Mutating a minibinder against human PHOSPHO2

A tryptophan, grouped with a tyrosine and a phenylalanine, is the landmark of this site on human pyridoxal phosphate phosphatase PHOSPHO2. Around that aromatic patch lie helices and loops carrying both acidic and basic side chains. All structures and binding effects here are model predictions, so experiments might tell a different story.

Target sequence: MKILLVFDFDNTIIDDNSDTWIVQCAPNKKLPIELRDSYRKGFWTEFMGRVFKYLGDKGVREHEMKRAVTSLPFTPGMVELFNFIRKNKDKFDCIIISDSNSVFIDWVLEAASFHDIFDKVFTNPAAFNSNGHLTVENYHTHSCNRCPKNLCKKVVLIEFVDKQLQQGVNYTQIVYIGDGGNDVCPVTFLKNDDVAMPRKGYTLQKTLSRMSQNLEPMEYSVVVWSSGVDIISHLQFLIKD

Starting binder, with 63 residues and four helices: MAEEMLRQLYERARRSTAGEAMEELQELAAEARERLSPEEAARIIDLLFDLHFGRLRDRYRRR

Mutations are always in the binder. Each mutant is built on, and compared with, the best design so far, which I call the reference.

With Arg15 to Gln and Met22 to Ala present, predicted binding appears diminished. Position 15, in helix 1, still rests against target Tyr202 and hydrogen bonds through its backbone to target Thr203. In helix 2, methionine reaches target Tyr39, Trp44 and Phe47, whereas alanine reaches only Tyr39. The mutations come together, so neither can be blamed alone.

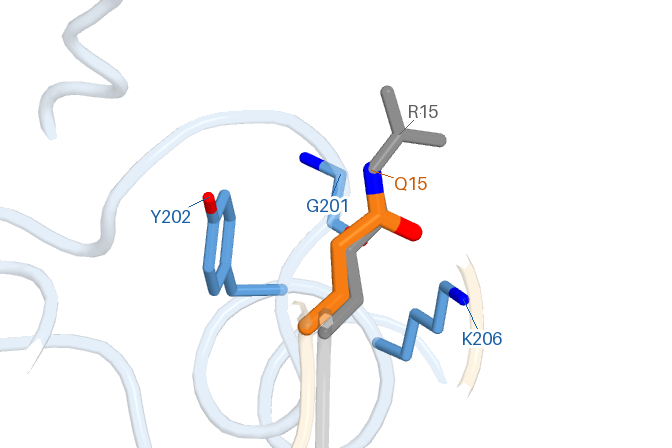
Arg15 to Gln beside target Gly201, Tyr202 and Lys206, with the old side chain gray, the new one orange and target residues blue. Throughout, dashed lines are the polar contacts of just the one model drawn; the text follows the consensus of the predictions, so the two can differ.

Introduced into helix 2, Glu23 to Asp improves predicted affinity and becomes the reference. The shorter acid keeps the hydrogen bond to target Tyr39 and the packing against Tyr39 and Lys41. Binder Glu20 gains a hydrogen bond to the backbone of target Gly181, perhaps because the helix settles differently.

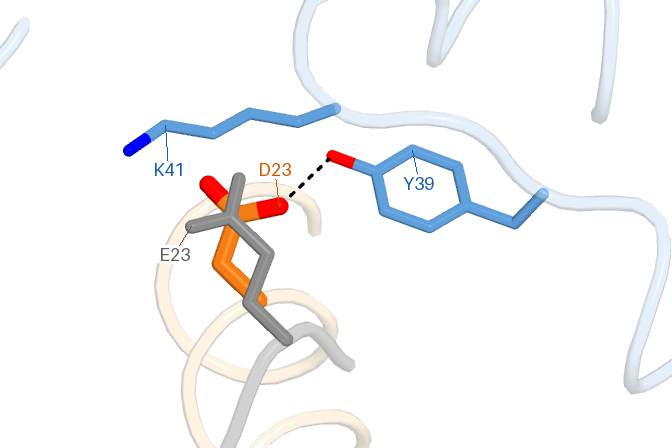
Glu23 to Asp beside target Tyr39 and Lys41.

Against the reference, the Arg15 to Ile mutant loses on computed affinity. Isoleucine preserves the contacts with target Tyr202 and Thr203, but neighboring binder Arg14 lets go of target Asn11 and Asp15. Whether that causes the drop is uncertain.

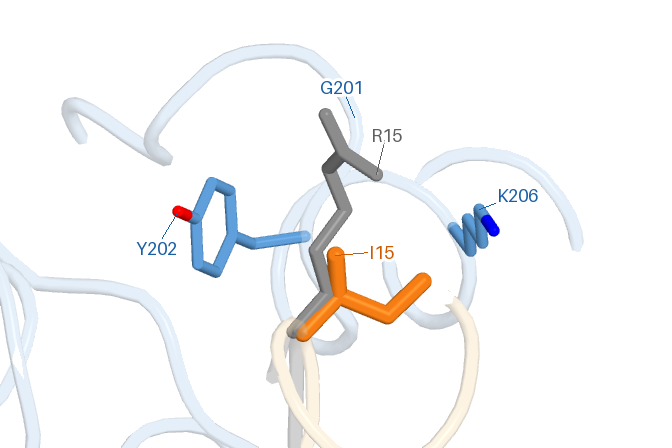
Arg15 to Ile beside target Gly201, Tyr202 and Lys206.

The binder bearing Met5 to Glu and Arg15 to Gln is predicted to stick about as well as the reference, which stays. Position 5 makes no lasting target contact either way. Glutamine keeps the backbone bonds to target Thr203 and adds Gly201 to its packing on Tyr202, suggesting that arginine's charge is dispensable here.

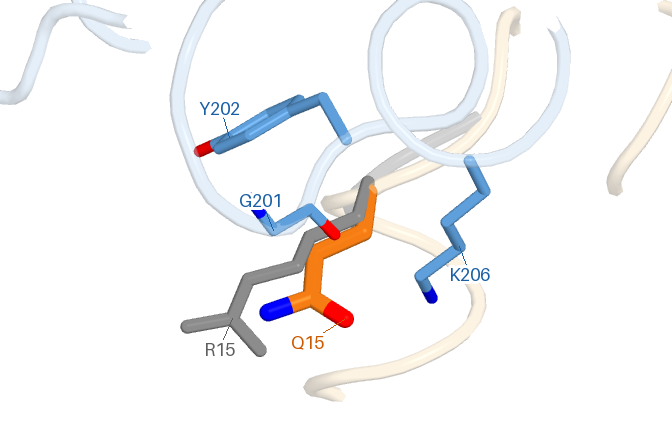
Arg15 to Gln beside target Gly201, Tyr202 and Lys206.

As for Ala2 to Ser, Ala13 to Met, Arg15 to Gln and Met22 to Ala together, predicted binding improves slightly, and all four carry forward. Positions 2 and 13 stay off the interface. Gln15 adds contact with target Gly201, while Ala22 gives up target Phe47 but this time keeps Trp44 as well as Tyr39. A pair that lost earlier is thus tolerated in different company, though no single mutation can be credited.

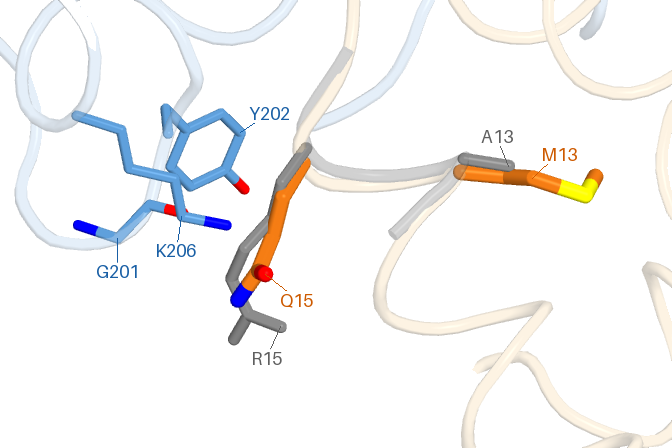
Arg15 to Gln and Ala13 to Met, with target Gly201, Tyr202 and Lys206.

Checked in silico, the combination of Gln15 to Glu, Ser16 to Tyr, Phe49 to Gln and Arg61 to Tyr looks like a major downgrade. Glu15 gains a salt bridge to target Lys206, and Gln49 hydrogen bonds to target Arg36 and the Leu31 backbone. However, loop position 16 loses its backbone bond to target Asn11, and position 61 comes off target Trp21. Those losses may outweigh the new polar contacts.

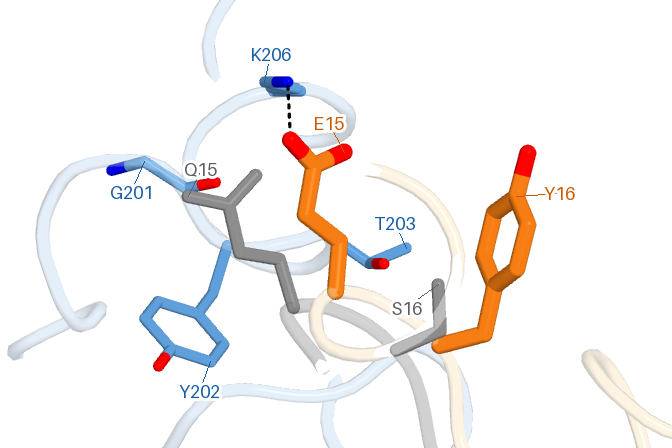
Gln15 to Glu and Ser16 to Tyr beside target Tyr202, Thr203 and Lys206.

In the presence of Met5 to Glu and Phe49 to Tyr, modelled binding appears slightly enhanced, making this the reference. Position 5 remains off the interface, and either ring at position 49, in helix 3, lies against target Arg36. The contacts do not explain the gain.

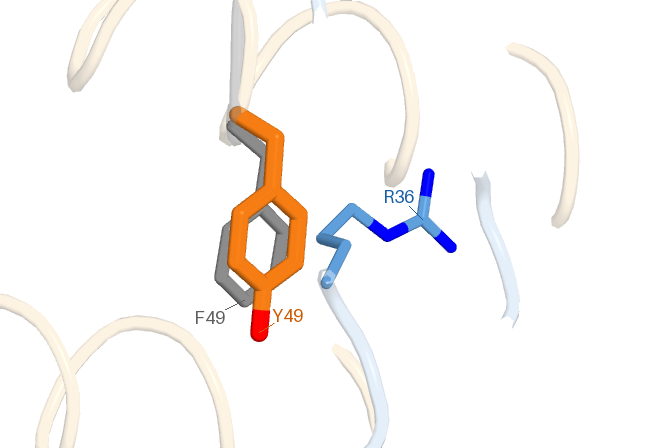
Phe49 to Tyr beside target Arg36.

Introduced alone, the reversal Tyr49 to Phe leaves predicted affinity about the same, and tyrosine stays. Both rings offer a flat face to target Arg36, so the hydroxyl probably adds little.

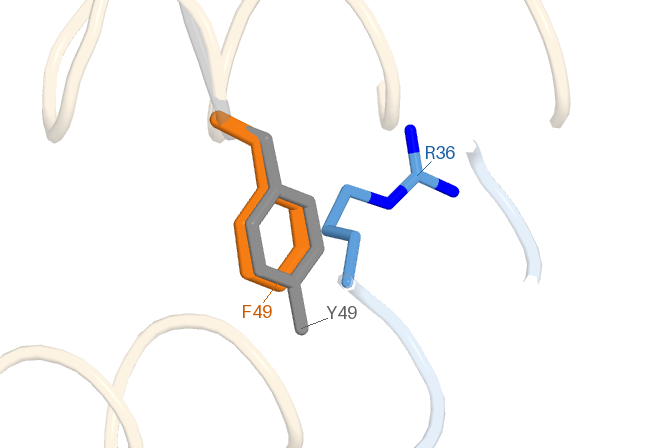
Tyr49 to Phe beside target Arg36.

Against the reference, Arg55 to Leu ties on predicted affinity and is not kept. This helix 4 arginine only grazes target Asn28, while leucine leans on target Lys29, apparently swapping one minor contact for another.

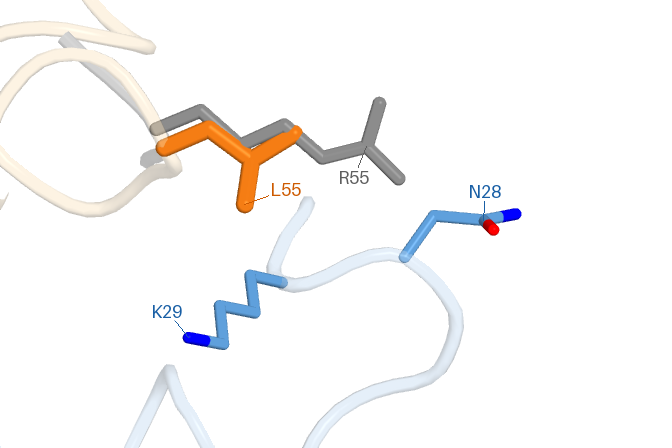
Arg55 to Leu beside target Asn28 and Lys29.

The binder bearing Gln15 to Ile and Leu47 to Gln is expected to hold about as well as the reference, which stands. Isoleucine trades target Gly201 for Lys206 while keeping Tyr202, and position 47 has no stable target partner either way. Binder Arg14 again loses bonds to target Asn11 and Asp15, so that loss alone seems insufficient to explain the earlier isoleucine result.

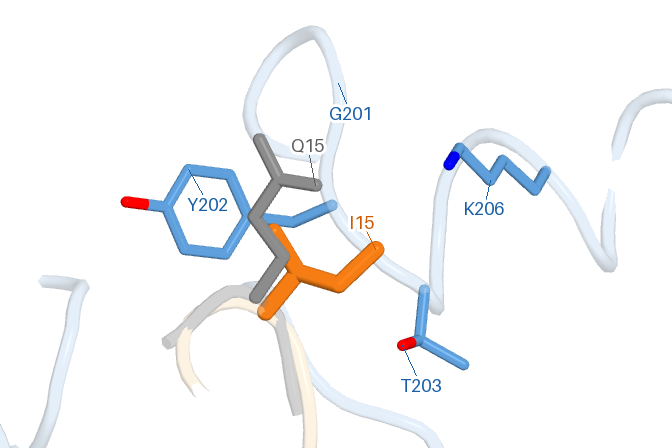
Gln15 to Ile beside target Gly201, Tyr202, Thr203 and Lys206.

When it comes to Asp23 to Tyr, Gly54 to Gln, Arg55 to Val and Arg57 to Met, predicted binding suffers badly. In the reference, Asp23 hydrogen bonds to target Tyr39, Arg57 engages target Asp16 and Thr20, and the other two only skim the surface. The mutant cannot be placed reliably on the target, so its contacts are unknown, though removing those polar anchors is a plausible cause.

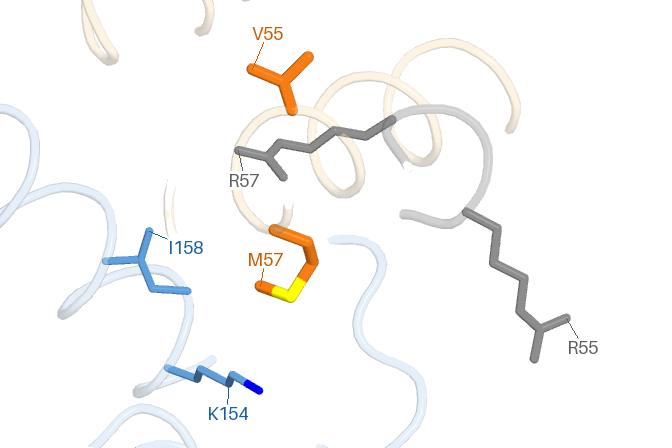
Arg57 to Met and Arg55 to Val, with the old binder laid onto the new pose and target Lys154 and Ile158 drawn.

Checked in silico, Glu3 to Asp with Leu47 to Gln looks like a wash and is left behind. Neither position, in helices 1 and 3 respectively, consistently touches the target before or after.

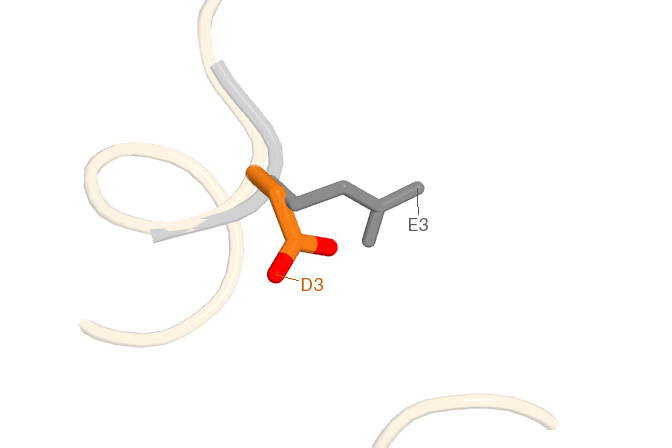
Glu3 to Asp, with no target residue near enough to draw.

In the presence of Arg57 to Val, predicted binding appears diminished. From helix 4, arginine forms a salt bridge with target Asp16 and a hydrogen bond with target Thr20. Short, nonpolar valine makes neither, which suggests that this position needs reach and positive charge.

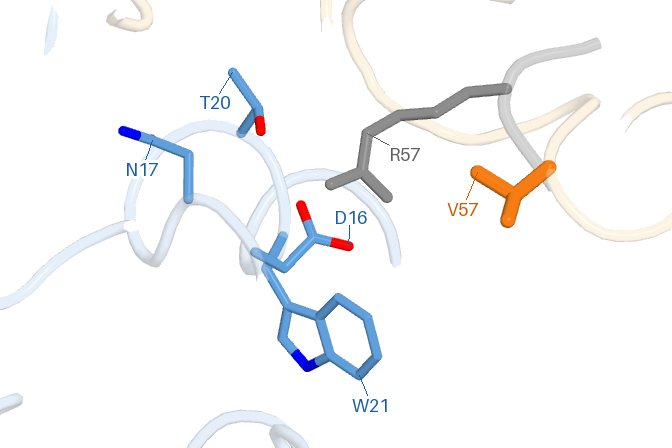
Arg57 to Val beside target Asp16, Asn17, Thr20 and Trp21.

Introduced together, Glu20 to His and Gly54 to Asp severely compromise computed affinity. Histidine loses glutamate's hydrogen bond to the backbone of target Gly181. In the loop before helix 4, aspartate replaces a glycine that just brushes target Lys29 and brings negative charge close to target Asp16. The lost bond, the repulsion or both could be responsible.

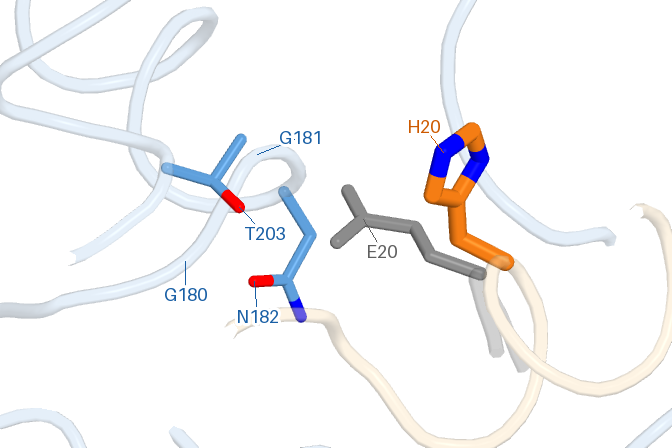
Glu20 to His beside target Gly180, Gly181, Asn182 and Thr203.

Against the reference, Arg59 to Glu wins narrowly on predicted affinity and carries forward. Neither side chain holds a target contact, so any effect is presumably indirect, perhaps through easing charge crowding in the arginine-rich helix 4.

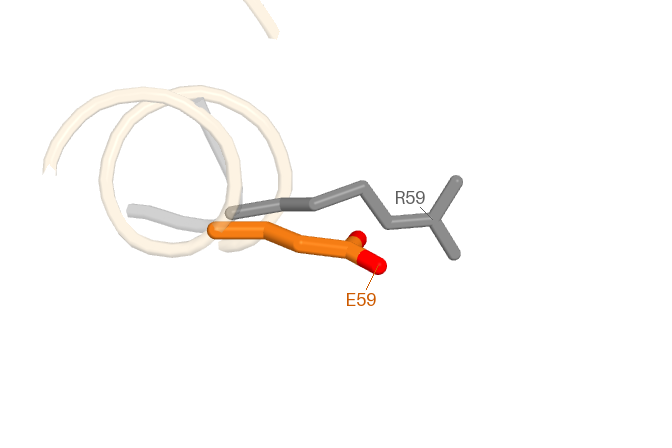
Arg59 to Glu, with no target residue near enough to draw.

The binder bearing Arg61 to Met is predicted to stick worse than the reference. Methionine still lies against target Trp21 but cannot reproduce the salt bridge to target Asp16. Packing alone seems insufficient at this end of helix 4.

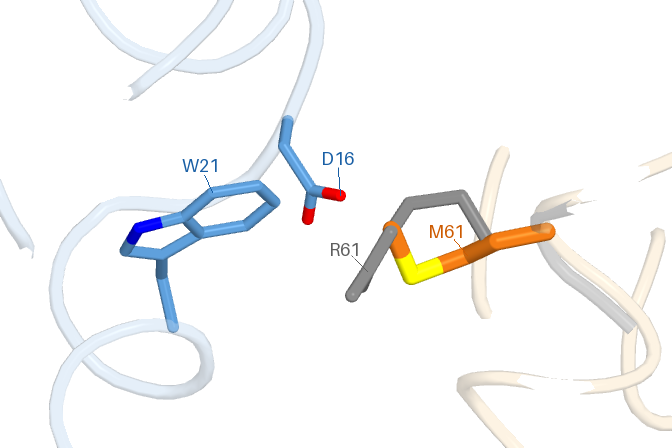
Arg61 to Met beside target Asp16 and Trp21.

As for Gln15 to Arg, modelled binding is essentially unaffected, and glutamine stays. Arginine keeps the same contacts with target Gly201, Tyr202 and Thr203, and its approach to the like charge of target Lys206 carries no evident net cost.

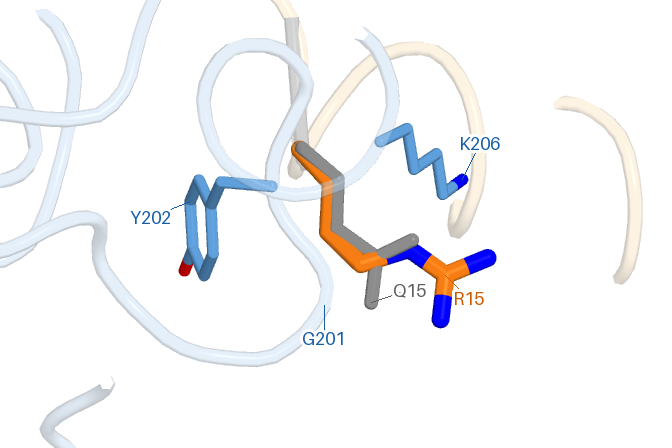
Gln15 to Arg beside target Gly201, Tyr202 and Lys206.

The best design overall carries Ala2 to Ser, Met5 to Glu, Ala13 to Met, Arg15 to Gln, Met22 to Ala, Glu23 to Asp, Phe49 to Tyr and Arg59 to Glu. It is predicted to bind far better than the start, with a confidently modelled interface.

Final sequence: MSEEELRQLYERMRQSTAGEAADELQELAAEARERLSPEEAARIIDLLYDLHFGRLRDEYRRR

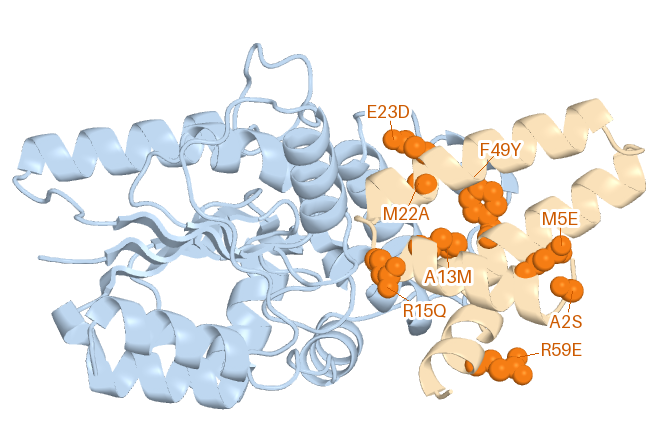
The final complex, with the target pale blue, the binder pale orange and side chains that differ from the start as orange spheres.

For this target, the predictions favor long, positive side chains around its acidic loop. Binder Arg57 and Arg61 both pair with target Asp16, and a nonpolar replacement at either lowers predicted binding. Binder Arg14 engages target Asn11, Asp15 and Asp16, while binder Phe53 covers a hydrophobic patch including target Trp44 and Phe47, though neither binder position is tested by mutation.

They also favor the short acid Asp23 against target Tyr39 and Lys41, and accept either Phe or Tyr at position 49 against target Arg36. Position 15 bonds through its backbone and takes Gln or Arg, with Ile less dependable. On the weaker evidence of combined mutations, the predictions favor keeping binder Ser16, Glu20 and Gly54, and avoiding both a bulky side chain at binder position 16 and an acid beside target Asp16.